Tuning a nanobody against ribosomal protein uS10

The surface this nanobody covers on uS10, a small ribosomal subunit protein from Thermotoga sp., spans a helix, the neighbouring strands and their loops, with hydrophobic side chains lying among charged ones. All structures and outcomes here are model-based predictions, untested by experiment.

Target: MPGQKIRIKLKAYDHELLDESAKKIVEVAKSTNSKVSGPIPLPTERTLYCVLRSPMKHKDSREHFEKRVHKRLIDIIDPSPKTIDALMRINLPAGVDVEIKL

Starting nanobody: EVQLVESGGGLVQPGRSLTLSCAASGFFNDKKIMGWYRQAPGKQRELVAAIVIDVTYYADSVKGRFTISRDNAKNSIYLQMNSLRPEDTALYYCARRNLGRIPFRLVWGQGTQVTVSS

The predicted pose of the binder on its target:
């Protein structure tokens, strides 16, 4: 099992919550003697919305709204059972989406 | 609300085997970590085994003797316990951690007692 890793992708609209959560995960991994890589920022996911004002007077009377999803990537290398337990128990704020890939 | 129900505990002699089952109610998805914990009297709950997606993890004290498995169709996880020892005596809990945007606490079952005594 050398080289086993857990890849954790974090997503949030609030980059401060995202960075706080990434820090917690890194600290948990380090405190349980697991090697960690990251957090690495991933490209921000951007979604544009075009909404017409009411009443519409011109085709050019549009408003654009933008949502940004900030992303971070953390790899935990050869996680110990203590690291897994800590990840099971970790407190993360609402609004941070966590996805695990192996 | 998600509920976890453990079963399969009992009194067994050292060297024997037991299989624990944990059934989960509610929606089952791949954004969760599931596992088995145990708690002996006067001690903290300790992780025994966990399954993250399709990768399994074991406490050193149970490696080679215990096997965790999952059946997604039945919304269940299992713990096969072989070569049981008196020190395996504990209340065994099924646990689930949902990941994702919704804030989740670690969810516990009620526990099932395993007693290994000669």
């Amino acid at each position: 099992m050398p080289g086993q890793k857990i890849r954790i992708k974090l997503k949030a609209y609030d980059h401060e919550l995202l960075d706080e959560s990434a820090k917690k995960i890194v600290e948990v991994a380090k405190s349980t003697n697991s090697k960690v890589s990251g957090p690495i920022p991933l490209p921000t996911e951007r979604t544009l919305y075009c909404v017409l004002r009411s009443p519409m007077k011109h085709k050019d009377s549009r408003e654009h709204f933008e949502k940004r999803v900030h992303k971070r990537l953390i790899d935990i290398i050869d996680p110990s059972p203590k690291t897994i337990d800590a990840l099971m128990r970790i407190n993360l704020p609402a609004g941070v989406d966590v996805e695990i890939k192996l | 609300e998600v509920q976890l129900v453990e079963s399969g505990g009992g009194l067994v002699q050292p060297g024997r085997s037991l299989t624990l089952s944990c059934a989960a109610s509610g929606f089952f998805n791949d954004k969760k970590i599931m596992g088995w914990y145990r708690q002996a009297p006067g001690k903290q709950r300790e992780l025994v085994a966990a399954i993250v997606i399709d990768v399994t993890y074991y406490a050193d004290s149970v490696k080679g003797r215990f096997t965790i498995s999952r059946d997604n169709a039945k919304n269940s996880i299992y713990l096969q316990m072989n070569s049981l020892r008196p020190e395996d005596t504990a209340l065994y809990y099924c646990a689930r951690r949902n990941l994702g945007r919704i804030p989740f606490r670690l969810v516990w079952g009620q526990g099932t007692q395993v007693t290994v005594s000669s």

Numbering is sequential along each chain, not an antibody scheme, and residues are the binder's unless marked as the target's. Initially, framework residues Tyr37 and Leu47 rest on the helix around target Asp85, CDR2 covers target Ile100 and Leu102, and CDR3 reaches target Met88 and Val98.

Step 1. Should V52L, G100R and R101P be made, predicted recognition of the target deteriorates. In CDR2, Leu52 adds target Ile6 and Leu102 to its packing. In CDR3, however, Gly100's backbone hydrogen bond to target Val98 disappears, and Leu99 leaves target Val98 and Ile100. Replacing a flexible glycine beside a new proline may distort the loop. The starting design stays.

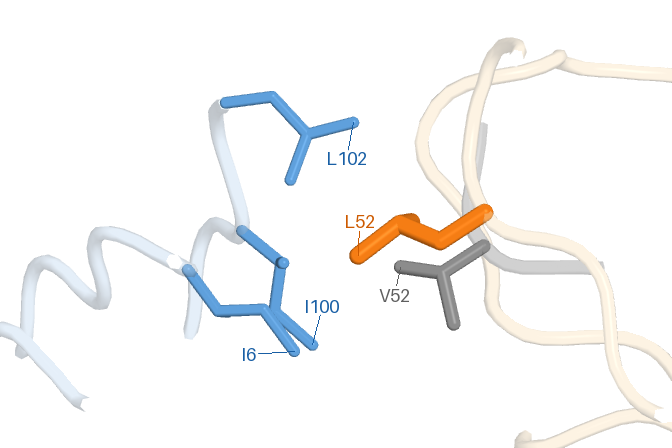
V52L, with the old side chain gray, the new one orange, and target Ile6, Ile100 and Leu102 blue. Throughout, dashed lines are the polar contacts of just the one model drawn; the text goes by what most predictions agree on, which may be fewer bonds.

Step 2. The computed outcome of V55H and R101P is a slight improvement, and both carry forward. His55 keeps valine's packing against target Gln4 and Leu102. Pro101 trades a hydrogen bond to target Asp97 for packing there and a backbone bond to target Gly95. Proline thus seems acceptable with Gly100 present, though either substitution could supply the gain.

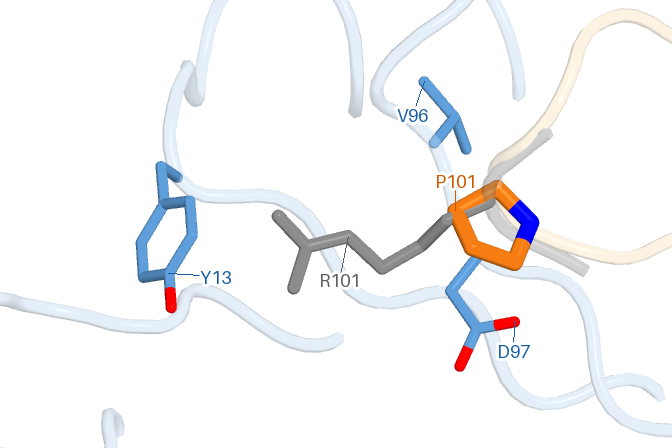
R101P beside target Tyr13, Val96 and Asp97.

Step 3. H55L, Y57W and R97P may leave the binder about as potent as the running best, by prediction. CDR2's Trp57 adds a hydrogen bond to the backbone of target Pro79 and touches target Pro81. Pro97, with no donor, forfeits arginine's bonds to the backbone of target Met88 and Ile90. Gain and loss perhaps cancel, and nothing is kept.

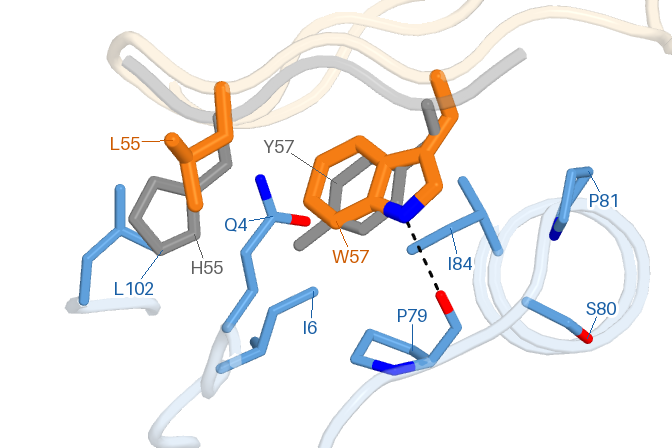
Y57W and H55L with target Gln4, Pro79, Pro81 and Leu102.

Step 4. Per the model, H55L, Y57W, R97K and L99F probably leave recognition intact. Lys97 preserves both of arginine's hydrogen bonds, Leu55 packs as histidine does, and Trp57 bonds to target Gln4 and Pro79. Phe99 covers the same residues as leucine but lacks its backbone bond to target Val98, possibly offsetting those additions. The running best stands.

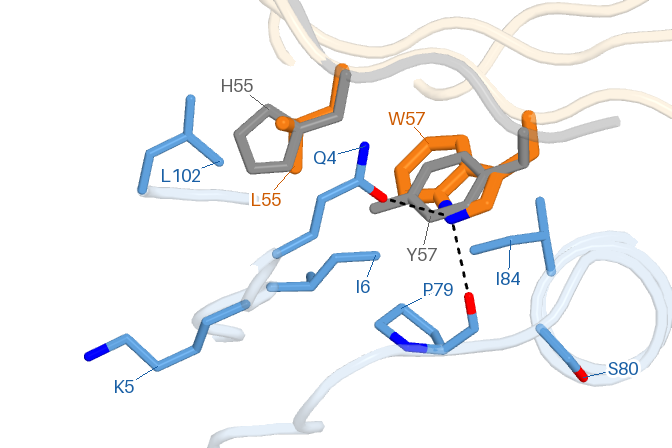
Y57W and H55L near target Gln4, Ile6, Pro79 and Leu102.

Step 5. With F104R in place, the modelled binder plausibly binds slightly better, and the substitution is kept. Phe104 in CDR3 has no stable partner, whereas arginine lies against target Leu92 and hydrogen bonds to the backbone of target Pro93 and Val96. This gain belongs to one substitution, and it suggests that the loop's carbonyls suit a long hydrogen bond donor.

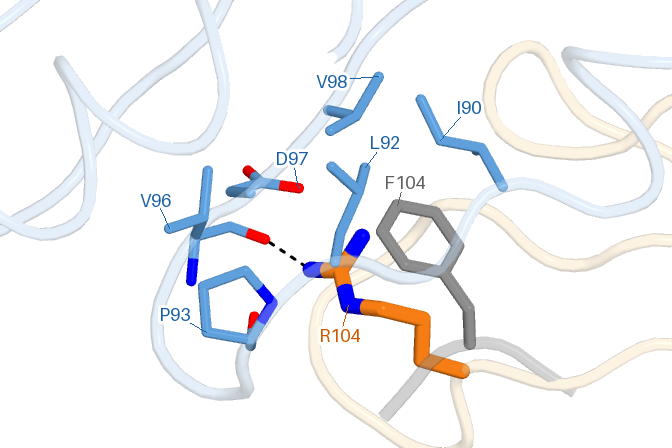
F104R with target Leu92, Pro93 and Val96.

Step 6. The predicted effect of I53R and R97K on binding, judged against the running best, is a reduction. Arg53 exchanges packing on target Ile100 for a bond to its backbone, while Lys97 bonds only to target Ile90. Asp30 also loses a salt bridge to target Lys101. Since lysine is tolerated in step 4, the charge at hydrophobic position 53 is the likelier cause. Both are dropped.

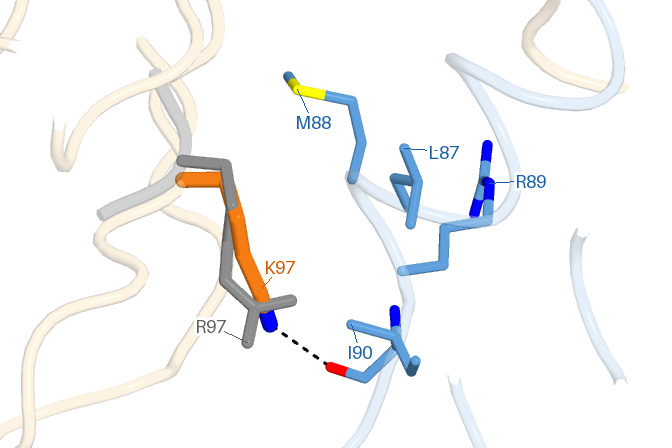
R97K beside target Met88 and Ile90.

Step 7. Should K31G, V52L, H55R and R97K be made, recognition is expected to continue much as before. Gly31 gives up CDR1's salt bridge to target Asp97, and Lys97 again makes one bond fewer. Possibly in compensation, Leu52 reaches target Ile6 and Arg55 bonds to the backbone of target Lys5. None is retained.

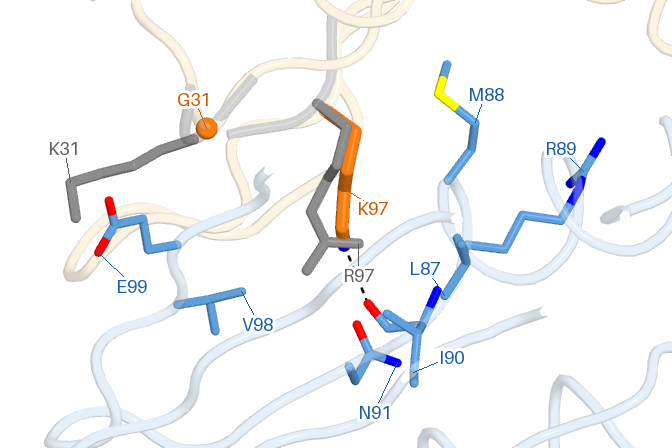
R97K and K31G with target Met88, Ile90, Val98 and Glu99.

Step 8. The modelled outcome of H55R alone is essentially no change in engagement. Arginine keeps histidine's packing and adds the bond to target Lys5, but Asp30's salt bridge and Arg97's packing on target Ile90 go. An extra hydrogen bond need not bring a net gain, and His55 stays.

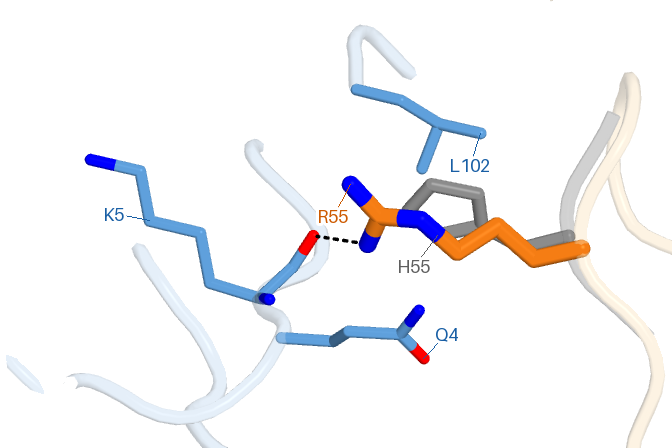
H55R with target Gln4, Lys5 and Leu102.

Step 9. F28L, D30E, H55I and Y57W are predicted to render the binder less potent. Position 28 has no lasting contact either way. Glu30, one methylene longer than aspartate, loses both the backbone bond to target Ile100 and the salt bridge to target Lys101, and Ile55 lets go of target Gln4. Trp57's bond to target Pro79 apparently cannot compensate, and the set is discarded.

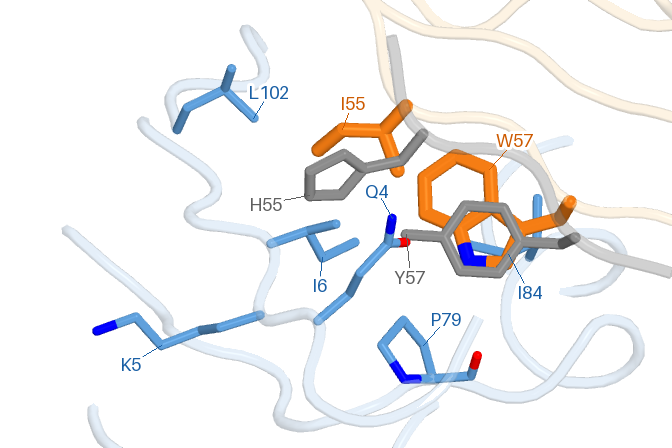
Y57W and H55I near target Gln4, Pro79, Ile84 and Leu102.

Step 10. Per the model, Y57M, Y58F and R97M probably impair recognition. Met57 abandons target Ile6 and Pro79 while picking up target Met1, and position 58 still only grazes target Pro81. Met97 touches target Met88 but cannot donate arginine's hydrogen bonds. Losing the ring, the donor or both could explain the decline. The running best is unchanged.

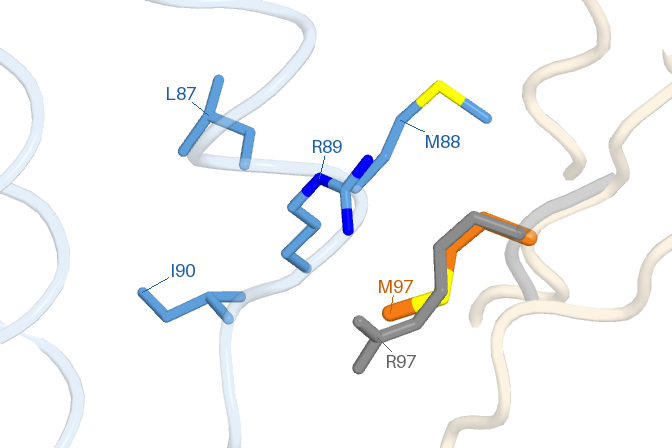
R97M beside target Met88 and Ile90.

Step 11. With D54S, H55R and R97K in place, predicted binding is plausibly slightly better, and all three carry forward. Arg55 bonds to target Lys5, Lys97 holds both bonds to the target backbone, and Leu99 regains its bond to target Val98. Ser54, like aspartate, merely brushes target Leu102. Removing its charge might help, but the contacts do not single out a cause.

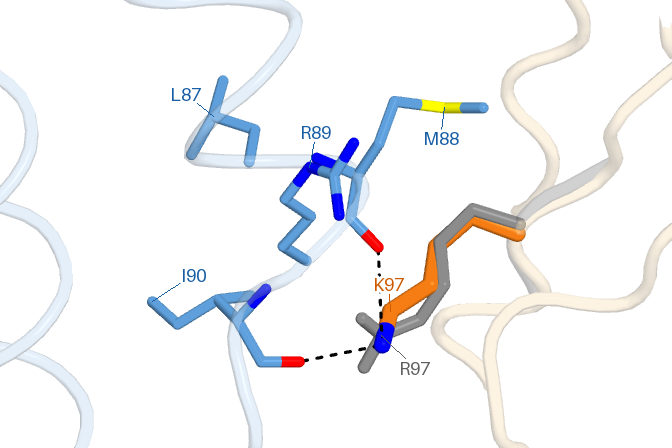
R97K with target Leu87, Met88, Arg89 and Ile90.

Step 12. The computed effect of I53G, R55L and Y57W on binding is roughly neutral. Gly53 surrenders packing on target Ile100 and most contact with target Leu102, and Leu55 loses the bond to target Lys5. The larger Trp57 may make up the difference through bonds to target Gln4 and Pro79. Nothing is adopted.

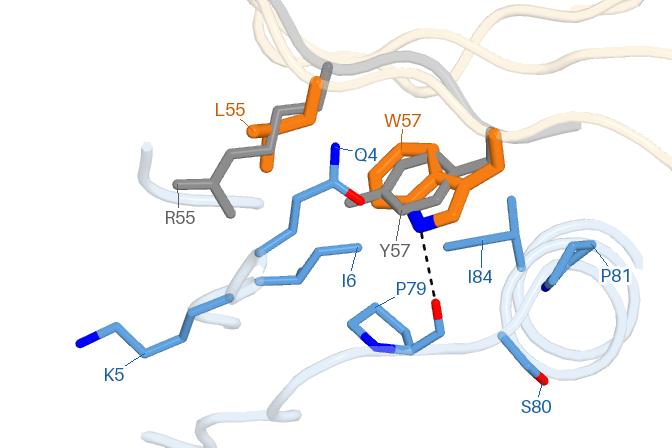
Y57W and R55L near target Gln4, Lys5, Ile6 and Pro79.

Step 13. Should D30E, V52L, I53R and R55V be made, predicted recognition deteriorates sharply. Glu30 loses the backbone bond to target Ile100 yet stays near the like-charged target Glu99. Arg53 again replaces hydrophobic packing with a hydrogen bond, Val55 loses target Gln4 and Lys5, and Leu52 gains nothing. CDR1 and CDR2 seem to loosen together, and the set is dropped.

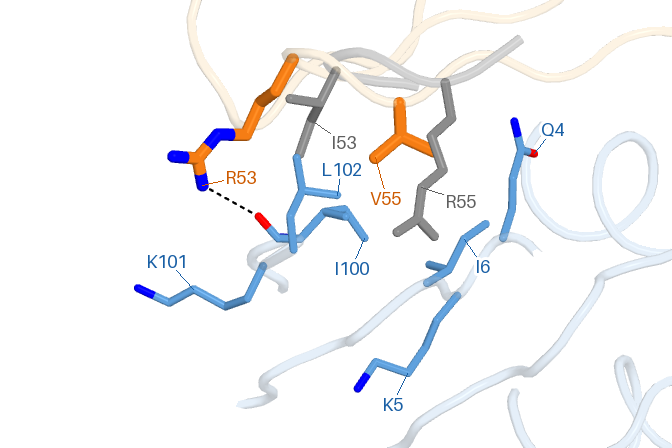
R55V and I53R with target Gln4, Lys5, Ile100 and Leu102.

Step 14. The expected outcome of I33M, R55M, Y57F and K97W is little change in engagement. Trp97 swaps hydrogen bonds for packing on target Val98 and Ile100, and CDR1's Met33 moves from target Met88 to target Ile84 and Leu87. Met55 loses the bond to target Lys5, while Phe57 keeps a ring on target Pro79. Added hydrophobic contact may balance the lost bonds. None is kept.

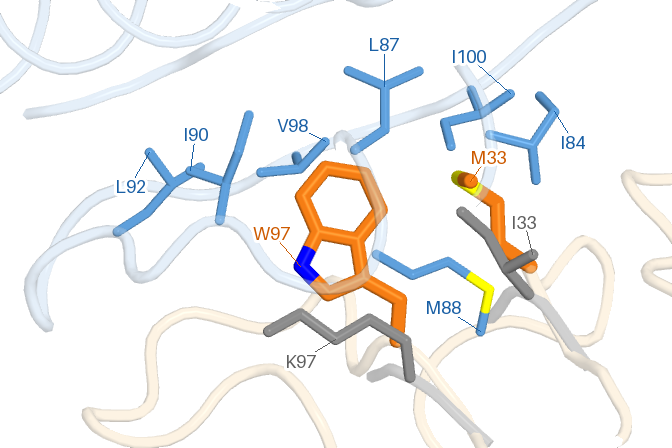
K97W and I33M among target Ile84, Leu87, Met88, Val98 and Ile100.

Step 15. V52L and L99F may leave the binder about equally potent in the model. Leu52 adds target Ile6 and Leu102, and Phe99 adds target Leu87 and Ile90. Lys31 loses its salt bridge to target Asp97 and Ile33 leaves target Ile100, perhaps cancelling the broader packing. The running best holds.

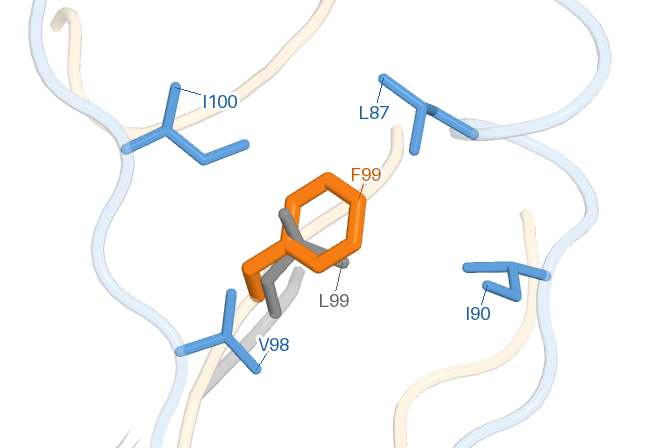
L99F among target Leu87, Ile90, Val98 and Ile100.

Step 16. Per the model, V52L, N98S, L99F and I102E probably enhance recognition, and all four are kept. Leu52 packs as in step 15, while Phe99 spans target Ile90, Leu92, Val98 and Ile100. Lys31 retains its salt bridge and adds a bond to the backbone of target Val98. Only Ser98 and Glu102 distinguish this from step 15. Neither position steadily touches the target before or after, so they may act through CDR3's shape or charge.

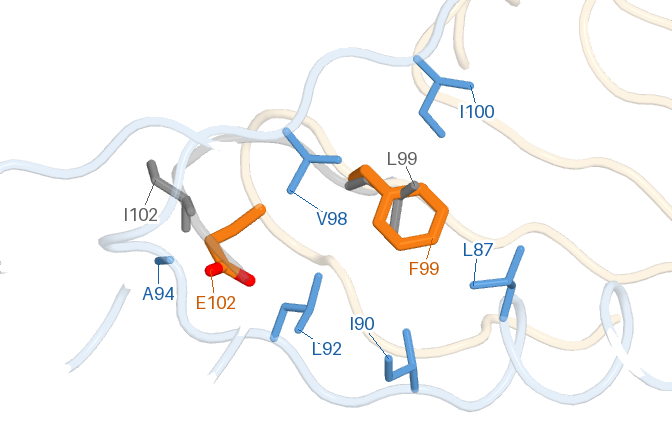
L99F and I102E with target Ile90, Leu92, Ala94, Val98 and Ile100.

Step 17. The predicted effect of I53Y, R96A, K97D and F99W on binding is about neutral. Ala96 and Asp97 make no lasting contact, and Trp99 retains only target Val98. Tyr53 spreads over target Ile100, Lys101 and Leu102 and bonds to the backbone there. The binder also shifts on the target, so individual contacts explain the tie poorly. These are not kept.

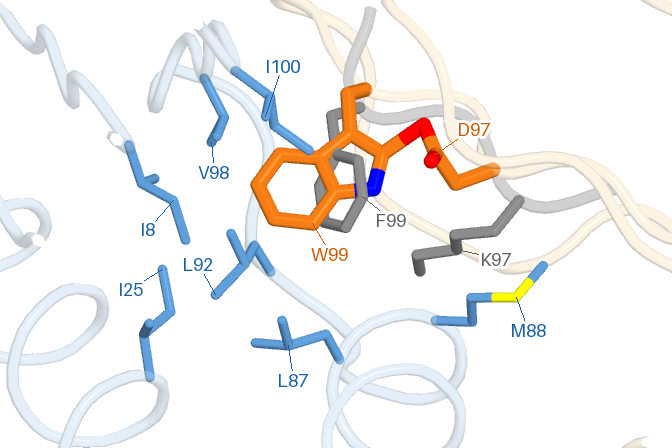
F99W and K97D near target Met88, Leu92, Val98 and Ile100.

The overall best is the step 16 design, predicted to bind far better than the start. It carries V52L, D54S, V55R, R97K, N98S, L99F, R101P, I102E and F104R.

Final nanobody: EVQLVESGGGLVQPGRSLTLSCAASGFFNDKKIMGWYRQAPGKQRELVAAILISRTYYADSVKGRFTISRDNAKNSIYLQMNSLRPEDTALYYCARKSFGPEPRRLVWGQGTQVTVSS

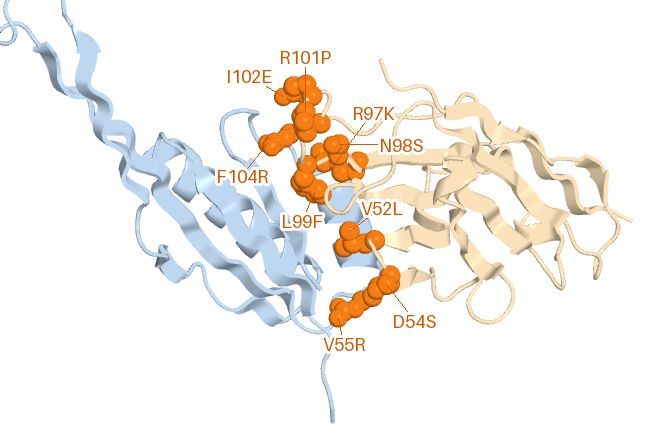
The final complex, with the target pale blue, the binder pale orange and side chains that differ from the start as orange spheres.

The predictions favor a hydrophobic centre surrounded by hydrogen bonds to the target's backbone. Leu52, Ile53 and Phe99 cover the patch around target Ile100, while Ile33, Tyr37, Leu47 and Leu106 cover the helix. Position 57 appears to want an aromatic ring, with no evident advantage for tryptophan. Long, positively charged donors suit the rim: Lys31 at target Asp97, Arg55 at target Lys5, Lys97 at target Ile90 and Arg104 at target Pro93 and Val96, although only Arg104 shows a gain on its own. Ser98 and Glu102 are favored as a pair alongside Leu52 and Phe99.

The predictions also favor keeping Gly100 and Asp30, and avoiding arginine at 53 or methionines at 57 and 97 together. Those cautions are inferences, since each comes from substitutions made in groups.